# Reshaping a nanobody against VapC38

The surface this nanobody covers on ribonuclease VapC38, from Mycobacterium tuberculosis, is mostly helical, with nonpolar side chains lying among charged ones. Every structure and every effect on binding described here comes from computational prediction, not from a laboratory test.

Target sequence: MALLDVNALVALAWDSHIHHARIREWFTANATLGWATCPLTEAGFVRVSTNPKVLPSAIGIADARRVLVALRAVGGHRFLADDVSLVDDDVPLIVGYRQVTDAHLLTLARRRGVRLVTFDAGVFTLAQQRPKTPVELLTIL

Starting nanobody: QLQLVESGGGLVQAGGSMRLSCAASRNTFYNYMGWHRQAPGKQRELVAKIFLWVPDYADSVKGRFTISRDNTKNTVYLQMNSLKVEDTAVYYCAATDALTRETYWGQGTQVTVSS

In silico complex, binder last:
Amino acid sequence: MALLDVNALVALAWDSHIHHARIREWFTANATLGWATCPLTEAGFVRVSTNPKVLPSAIGIADARRVLVALRAVGGHRFLADDVSLVDDDVPLIVGYRQVTDAHLLTLARRRGVRLVTFDAGVFTLAQQRPKTPVELLTIL
Amino acid sequence: QLQLVESGGGLVQAGGSMRLSCAASRNTFYNYMGWHRQAPGKQRELVAKIFLWVPDYADSVKGRFTISRDNTKNTVYLQMNSLKVEDTAVYYCAATDALTRETYWGQGTQVTVSS
Repeated sequence: MALLDVNALVALAWDSHIHHARIREWFTANATLGWATCPLTEAGFVRVSTNPKVLPSAIGIADARRVLVALRAVGGHRFLADDVSLVDDDVPLIVGYRQVTDAHLLTLARRRGVRLVTFDAGVFTLAQQRPKTPVELLTIL
Repeated sequence: QLQLVESGGGLVQAGGSMRLSCAASRNTFYNYMGWHRQAPGKQRELVAKIFLWVPDYADSVKGRFTISRDNTKNTVYLQMNSLKVEDTAVYYCAATDALTRETYWGQGTQVTVSS
């Protein structure tokens, strides 16, 4: 079971994304073992996919929601409810604003016993704060 | 109002190949696009569907049929290889809106596979 972060979801959905081929190959091999979204990743997906500064063709909110419906219908999908507060004791040390969402998603993934799939090496750095923790984090390059 | 027009059907010998096309009157990129078929005396059945880049196939056609799309032409294709007499049917193109679940149908194209 693997939780995809926002960038992994965007890369999966859009064939123009620089990492599309890599996440698609991973997804083909791994989705049947289970893959997940959560409230933060789905909201982030819609927000990023509708941002004209990120996507030149600027899709509307309704179109982004259609894509999300279709992604969720792909086999092996599970929606993970979110119970993480950033003030909880099991949240890793956050040193900058760029780590906030990463720390949240990493904590959620650890609590659910799932992997966090990301292209961001900074998430790997956060995961290493607890070297005795059995939770594995995979970075897709 | 979305309109779908199928083409490419006809007569083919068993073991042969055929490519169906479905031209849409407007952009269908964000719709589920699919092919259904109806043989005489049978209910219409899903053959293949595609959303974005993700295809899905009925078990009876896996490995023989390939669905694809060209978004610059608003066209969806069904490449049918290793055709069997059992594939004889009227083939319908369908578009389904993911949010409203409304389905739009073409008029169909006949595919006849002779032994």

Residues are numbered sequentially along each chain, not by an antibody scheme. Each candidate is made from, and compared with, the best design so far, called the template. Target residues are always identified as such; all others belong to the nanobody.

## CDR3 and the target helix

Thr100, in the CDR3 loop, has no stable contact with the target. What happens to binding if we mutate Thr100 to Ile?

Predicted binding is roughly unchanged, and the template stays. The candidate's placement is uncertain, so its contacts offer no explanation.

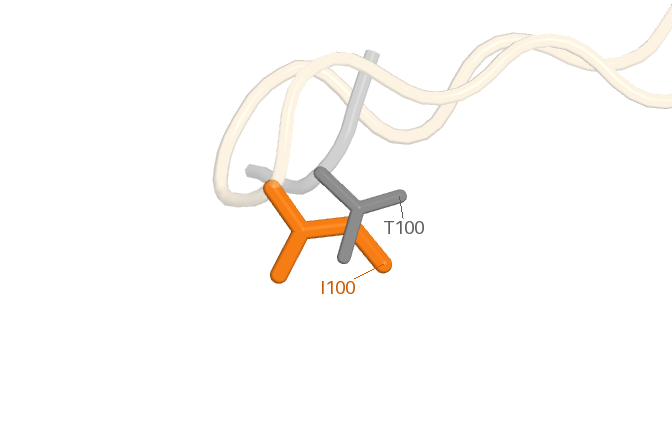
Thr100 to Ile, with the old side chain gray and the new one orange; target residues, blue in other close-ups, are too distant to appear. Only one of the repeated predictions is pictured each time, with dashes for its possible hydrogen bonds; the text follows the consensus of the predictions, so the two can differ.

Nearby, Ala98 rests against target Arg66 and Val69. Would Ala98 to Tyr make a stronger or a weaker binder?

Weaker, the prediction suggests, so alanine stays. No reliable pose emerges to show why tyrosine fares badly in this template.

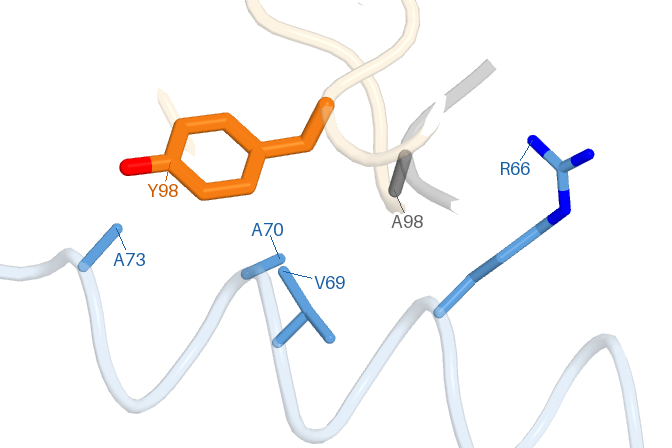
Ala98 to Tyr, beside target Arg66, Val69, Ala70 and Ala73.

Ala98 to Trp replaces the same methyl group beside target Arg66 and Val69. Which bin does it belong in: stronger binder, weaker binder or no change?

Weaker binder, as modelled, and it is dropped. The bulky ring may be hard to seat in this template, though the pose is again uncertain.

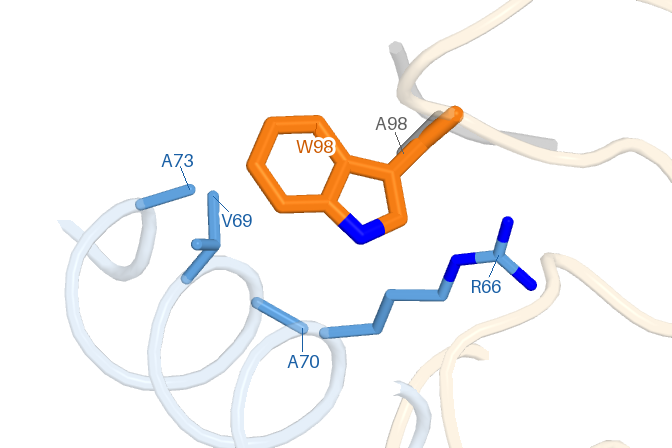
Ala98 to Trp near target Arg66, Val69, Ala70 and Ala73, with the old binder laid onto the new pose.

## Around target Val67 and Ala70

Tyr32, in CDR1, leans on target Ala70. Is the Tyr32 to Lys candidate worse at binding than the template?

No, they are predicted to be comparable, and the template stays. Lysine finds no lasting partner, and Trp53 loses touch with target His20. The tyrosine's contact apparently contributes little.

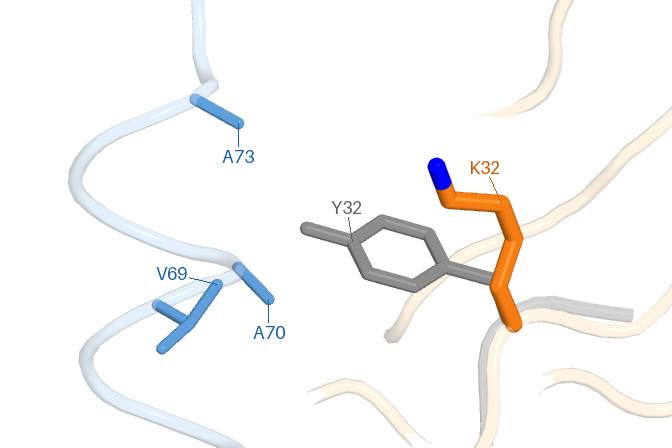
Tyr32 to Lys, with target Val69, Ala70 and Ala73.

Leu52, in CDR2, sits against target Val67. Does Leu52 to Arg weaken or strengthen binding?

It weakens predicted binding, so leucine remains. The candidate cannot be placed with confidence, but putting a charge against a nonpolar surface is plausibly costly.

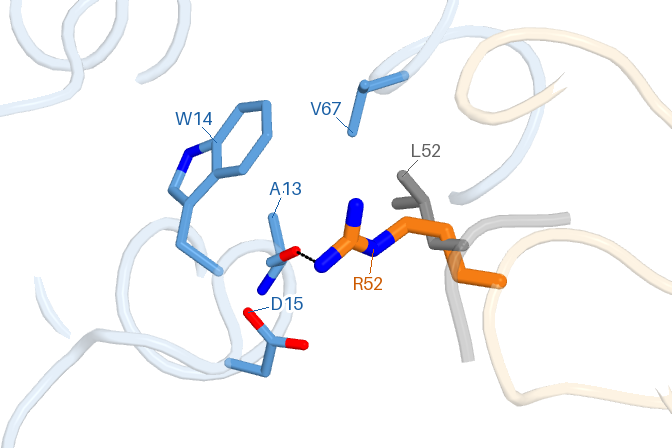
Leu52 to Arg, with target Ala13, Trp14, Asp15 and Val67.

Phe29 in CDR1 touches target Trp14, and Ala98 meets target Arg66 and Val69. In CDR2, Val54 grazes target Val74, while Pro55 has no regular partner. What would you expect from combining Phe29 to Ala, Val54 to Ile, Pro55 to Thr and Ala98 to Tyr?

Binding is predicted to strengthen, and this becomes the template. Tyr98 lies across target Val69, Ala70 and Ala73, and Ile54 still only grazes target Val74. Neither Ala29 nor Thr55 holds a contact. The small target side chains may offer the ring a shelf, but tyrosine alone was unfavorable, so the gain belongs to the combination.

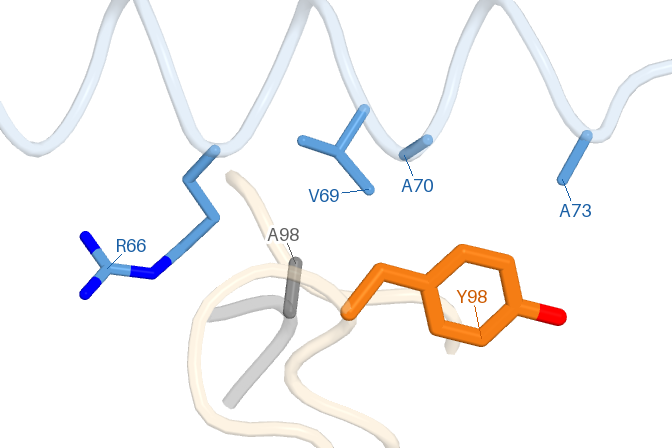
Ala98 to Tyr within the combined candidate, with target Arg66, Val69, Ala70 and Ala73.

## CDR1 and its neighbors

Asn31 makes no consistent target contact. What happens to binding if we go with Asn31 to Leu?

It improves slightly in the prediction, and leucine is kept. It brushes target Arg66, whose hydrocarbon stem may suit a nonpolar neighbor.

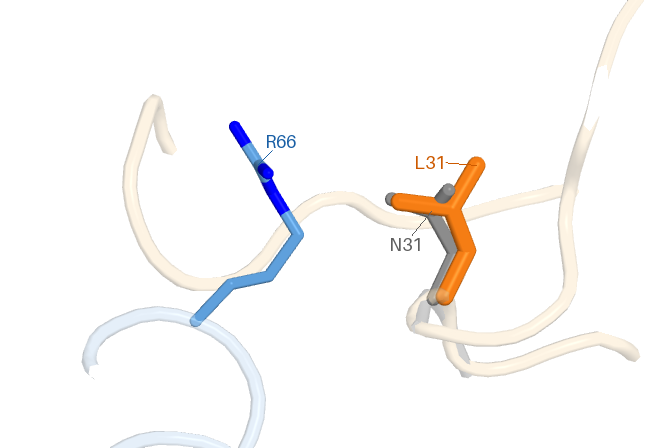
Asn31 to Leu, beside target Arg66.

Tyr32 still rests on target Ala70. Would Tyr32 to Trp give a stronger or a weaker binder?

Stronger, by the prediction, and it joins the template. Tryptophan packs against target Ala70 and Val74 and hydrogen-bonds to that alanine's backbone. Leu31 settles onto target Arg66, while Tyr98 leaves target Ala70. The broader ring and its NH donor probably account for the gain.

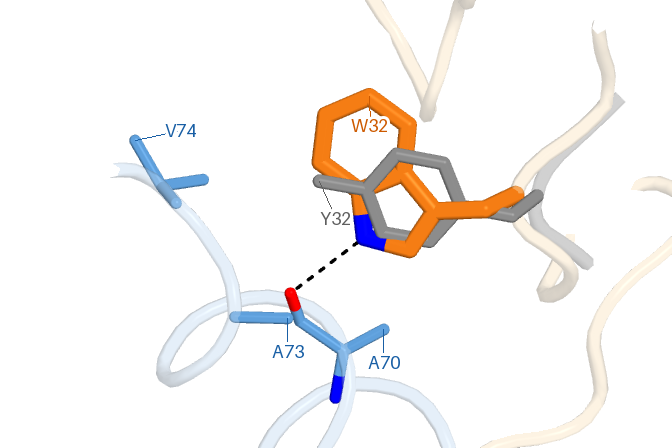
Tyr32 to Trp, with target Ala70, Ala73 and Val74.

Tyr30 spans target Trp14, Asp63, Arg66 and Val67. Is the Tyr30 to Ile candidate worse at binding than the template?

Yes, it is predicted to be worse, so tyrosine stays. Isoleucine keeps the helix contacts but misses target Trp14, and Leu31 and Asp97 stop packing against target Arg66. It seems too short to bridge the target's helix and loop.

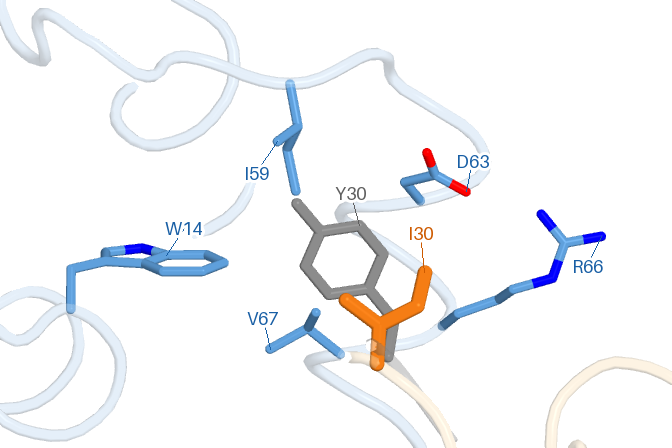
Tyr30 to Ile, among target Trp14, Ile59, Asp63, Arg66 and Val67.

Trp32 engages target Ala70 and Val74, Phe51 in CDR2 covers target Val67, Ala70 and Leu71, and Leu99 in CDR3 lies along target Arg65 and Arg66. Where would you sort Trp32 to Leu, Phe51 to Ile and Leu99 to Phe together: stronger, weaker or no change?

Far weaker, as computed, and none is kept. Leu32 disengages, Ile51 retains only target Ala70, and Phe99 keeps both arginines. Leu52 gains target Val67 and Leu71, but Tyr30, Leu31 and Asp97 lose their packing against target Arg66. Removing the central aromatic rings is a likely cause, though no mutation is tested alone.

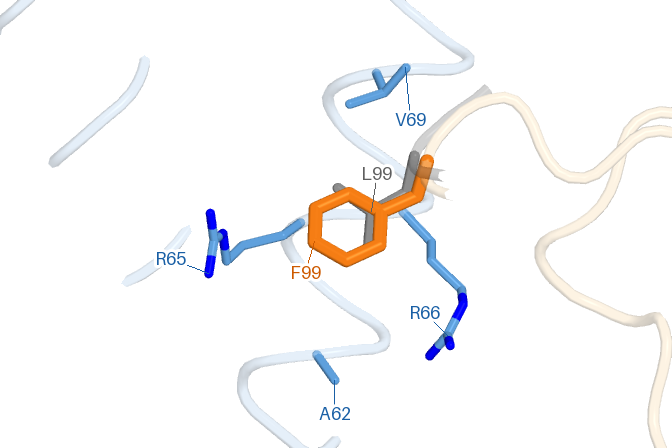
Leu99 to Phe within the combined candidate, with target Ala62, Arg65, Arg66 and Val69.

## From the target's arginine pair to CDR2

Leu99 flanks target Arg65 and Arg66. Does Leu99 to Gln weaken or strengthen binding?

It weakens modelled binding, and leucine stays. Glutamine trades that packing for a hydrogen bond to target Arg66. Leu31 and Asp97 no longer pack against this arginine, and Tyr98 leaves target Val69. An exposed hydrogen bond competes with water and probably cannot repay the lost nonpolar contact.

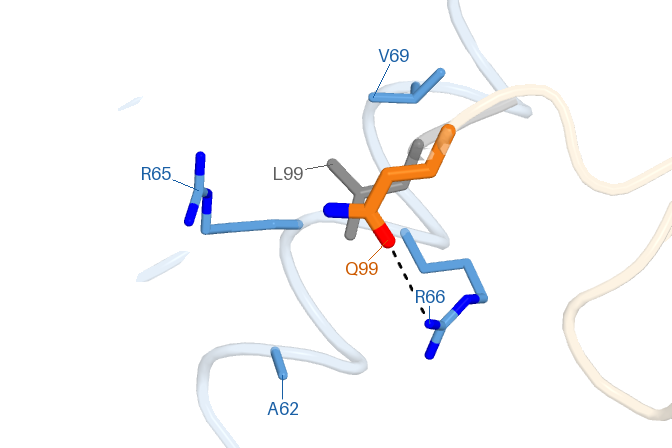
Leu99 to Gln, with target Ala62, Arg65, Arg66 and Val69.

Trp53, in CDR2, nestles among target Leu12, His20, Arg24 and Phe27, and hydrogen-bonds to that leucine's backbone. What would you expect Trp53 to Leu to do, if anything?

It is predicted to weaken binding greatly, so tryptophan remains. No dependable pose results, but leucine's side chain cannot donate the hydrogen bond and presumably underfills the site.

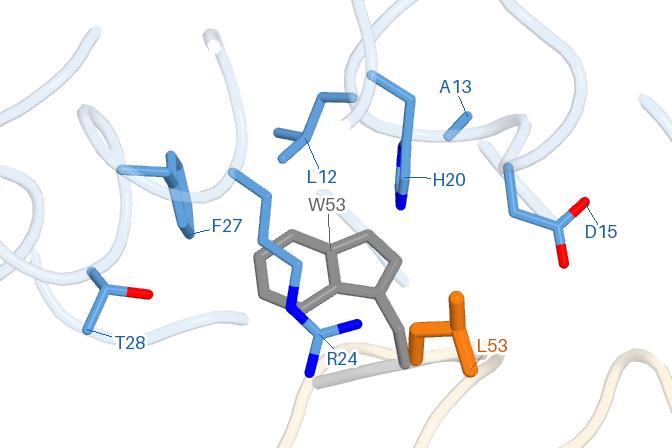
Trp53 to Leu, among target residues including Leu12, His20, Arg24 and Phe27.

## Across the helix face and its rim

Tyr30 bridges target Trp14 and the helix, where Phe51 covers target Val67, Ala70 and Leu71. Ile54 now touches target Val74, and Tyr98 meets target Val69 and Ala73. What happens with Tyr30 to Lys, Phe51 to Val, Ile54 to Phe and Tyr98 to Glu together?

Predicted binding gets much weaker, and the template stands. Lys30 loses target Trp14 and Arg66, Val51 keeps only target Ala70, and Glu98 only target Val69. Trp32 reaches target Ala73 but loses its hydrogen bond, and Leu31 and Asp97 stop packing against target Arg66. Phe54 adds target Leu12, Phe27 and Leu71, apparently too little to offset the lost rings, though the individual effects cannot be separated.

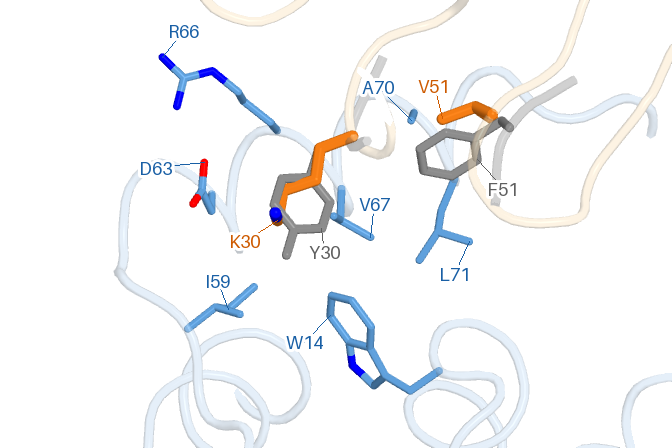
Tyr30 to Lys and Phe51 to Val, with target residues including Trp14, Asp63, Val67, Ala70 and Leu71.

Trp32 hydrogen-bonds to target Ala70 and touches target Val74, whereas Met33 in CDR1 and Thr96 in CDR3 lack stable target contacts. Would Trp32 to Val, Met33 to Val and Thr96 to Asp together make a stronger or a weaker binder?

Stronger, according to the prediction, and all are carried forward. Val32 only skims target Ala70, without the hydrogen bond, and neither Val33 nor Asp96 engages the target. Tyr98 regains target Ala70, while Tyr30 leaves target Arg66. These contacts do not explain the gain; the mutations may jointly alter how the loops sit.

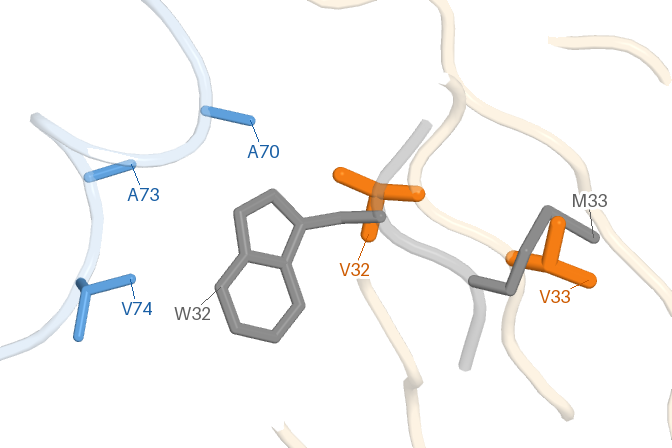
Trp32 to Val and Met33 to Val, with target Ala70, Ala73 and Val74.

The nanobody's Thr28, in CDR1, has no settled target contact. Does Thr28 to Ile belong under stronger binder, weaker binder or no change?

Slightly stronger binder, as modelled, and it enters the template. Isoleucine finds no partner either, so contacts leave this small gain unexplained.

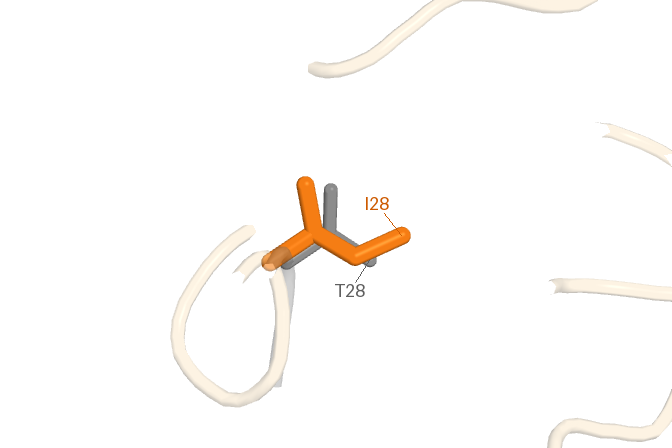
Thr28 to Ile, with no target residue near enough to draw.

Leu31 rests against target Arg66. Is the Leu31 to Phe candidate worse at binding than the template?

Yes, its predicted binding is worse, and leucine stays. Phenylalanine touches the same arginine, so the cause is unclear; a rigid ring may fit less comfortably.

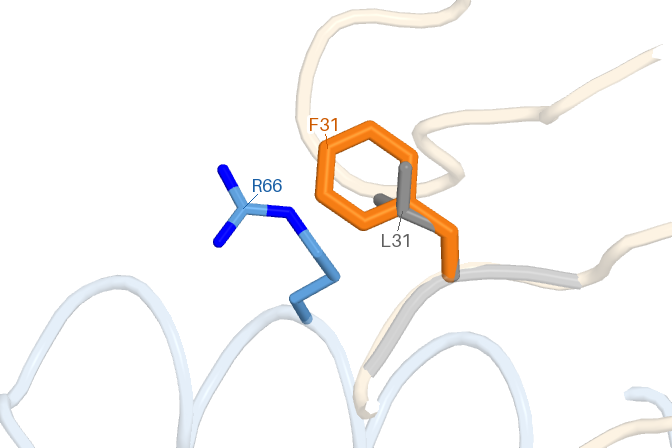
Leu31 to Phe, beside target Arg66.

## The whole interface

The best design is the template that took up Thr28 to Ile, and it is predicted to bind far better than the starting nanobody. It also carries Ala29, Leu31, Val32, Val33, Ile54, Thr55, Asp96 and Tyr98.

Final sequence: QLQLVESGGGLVQAGGSMRLSCAASRNIAYLVVGWHRQAPGKQRELVAKIFLWITDYADSVKGRFTISRDNTKNTVYLQMNSLKVEDTAVYYCAADDYLTRETYWGQGTQVTVSS

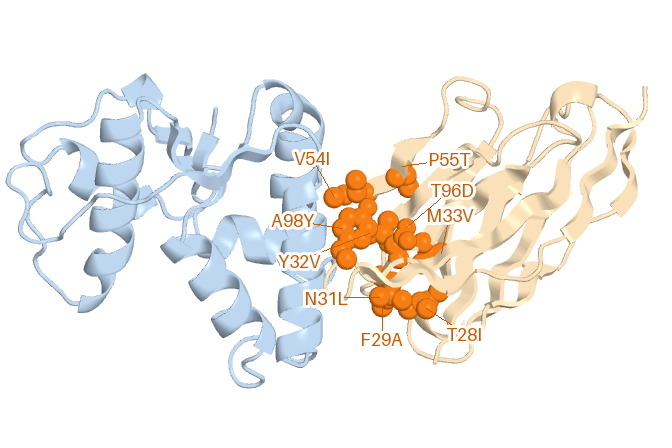
The final complex, with the target pale blue, the nanobody pale orange and side chains that differ from the start as orange spheres.

The predictions favor an interface carried by aromatic residues. Trp53 fills the site around target Leu12 and bonds to its backbone, and Tyr30 links target Trp14 to the helix. Phe51 covers target Val67, Ala70 and Leu71, though it is only ever replaced alongside other residues. Around target Arg66, the favored arrangement is a salt bridge from Asp97, which is never varied, with leucines at 31 and 99 supplying nonpolar packing.

Other preferences depend on context. Tyr98 suits the patch at target Val69, Ala70 and Ala73 only in company with other mutations, and position 32 can take tryptophan or, alongside Val33 and Asp96, valine. The predictions disfavor smaller aliphatic residues at 30 and 53, arginine at 52, glutamine at 99 and phenylalanine at 31.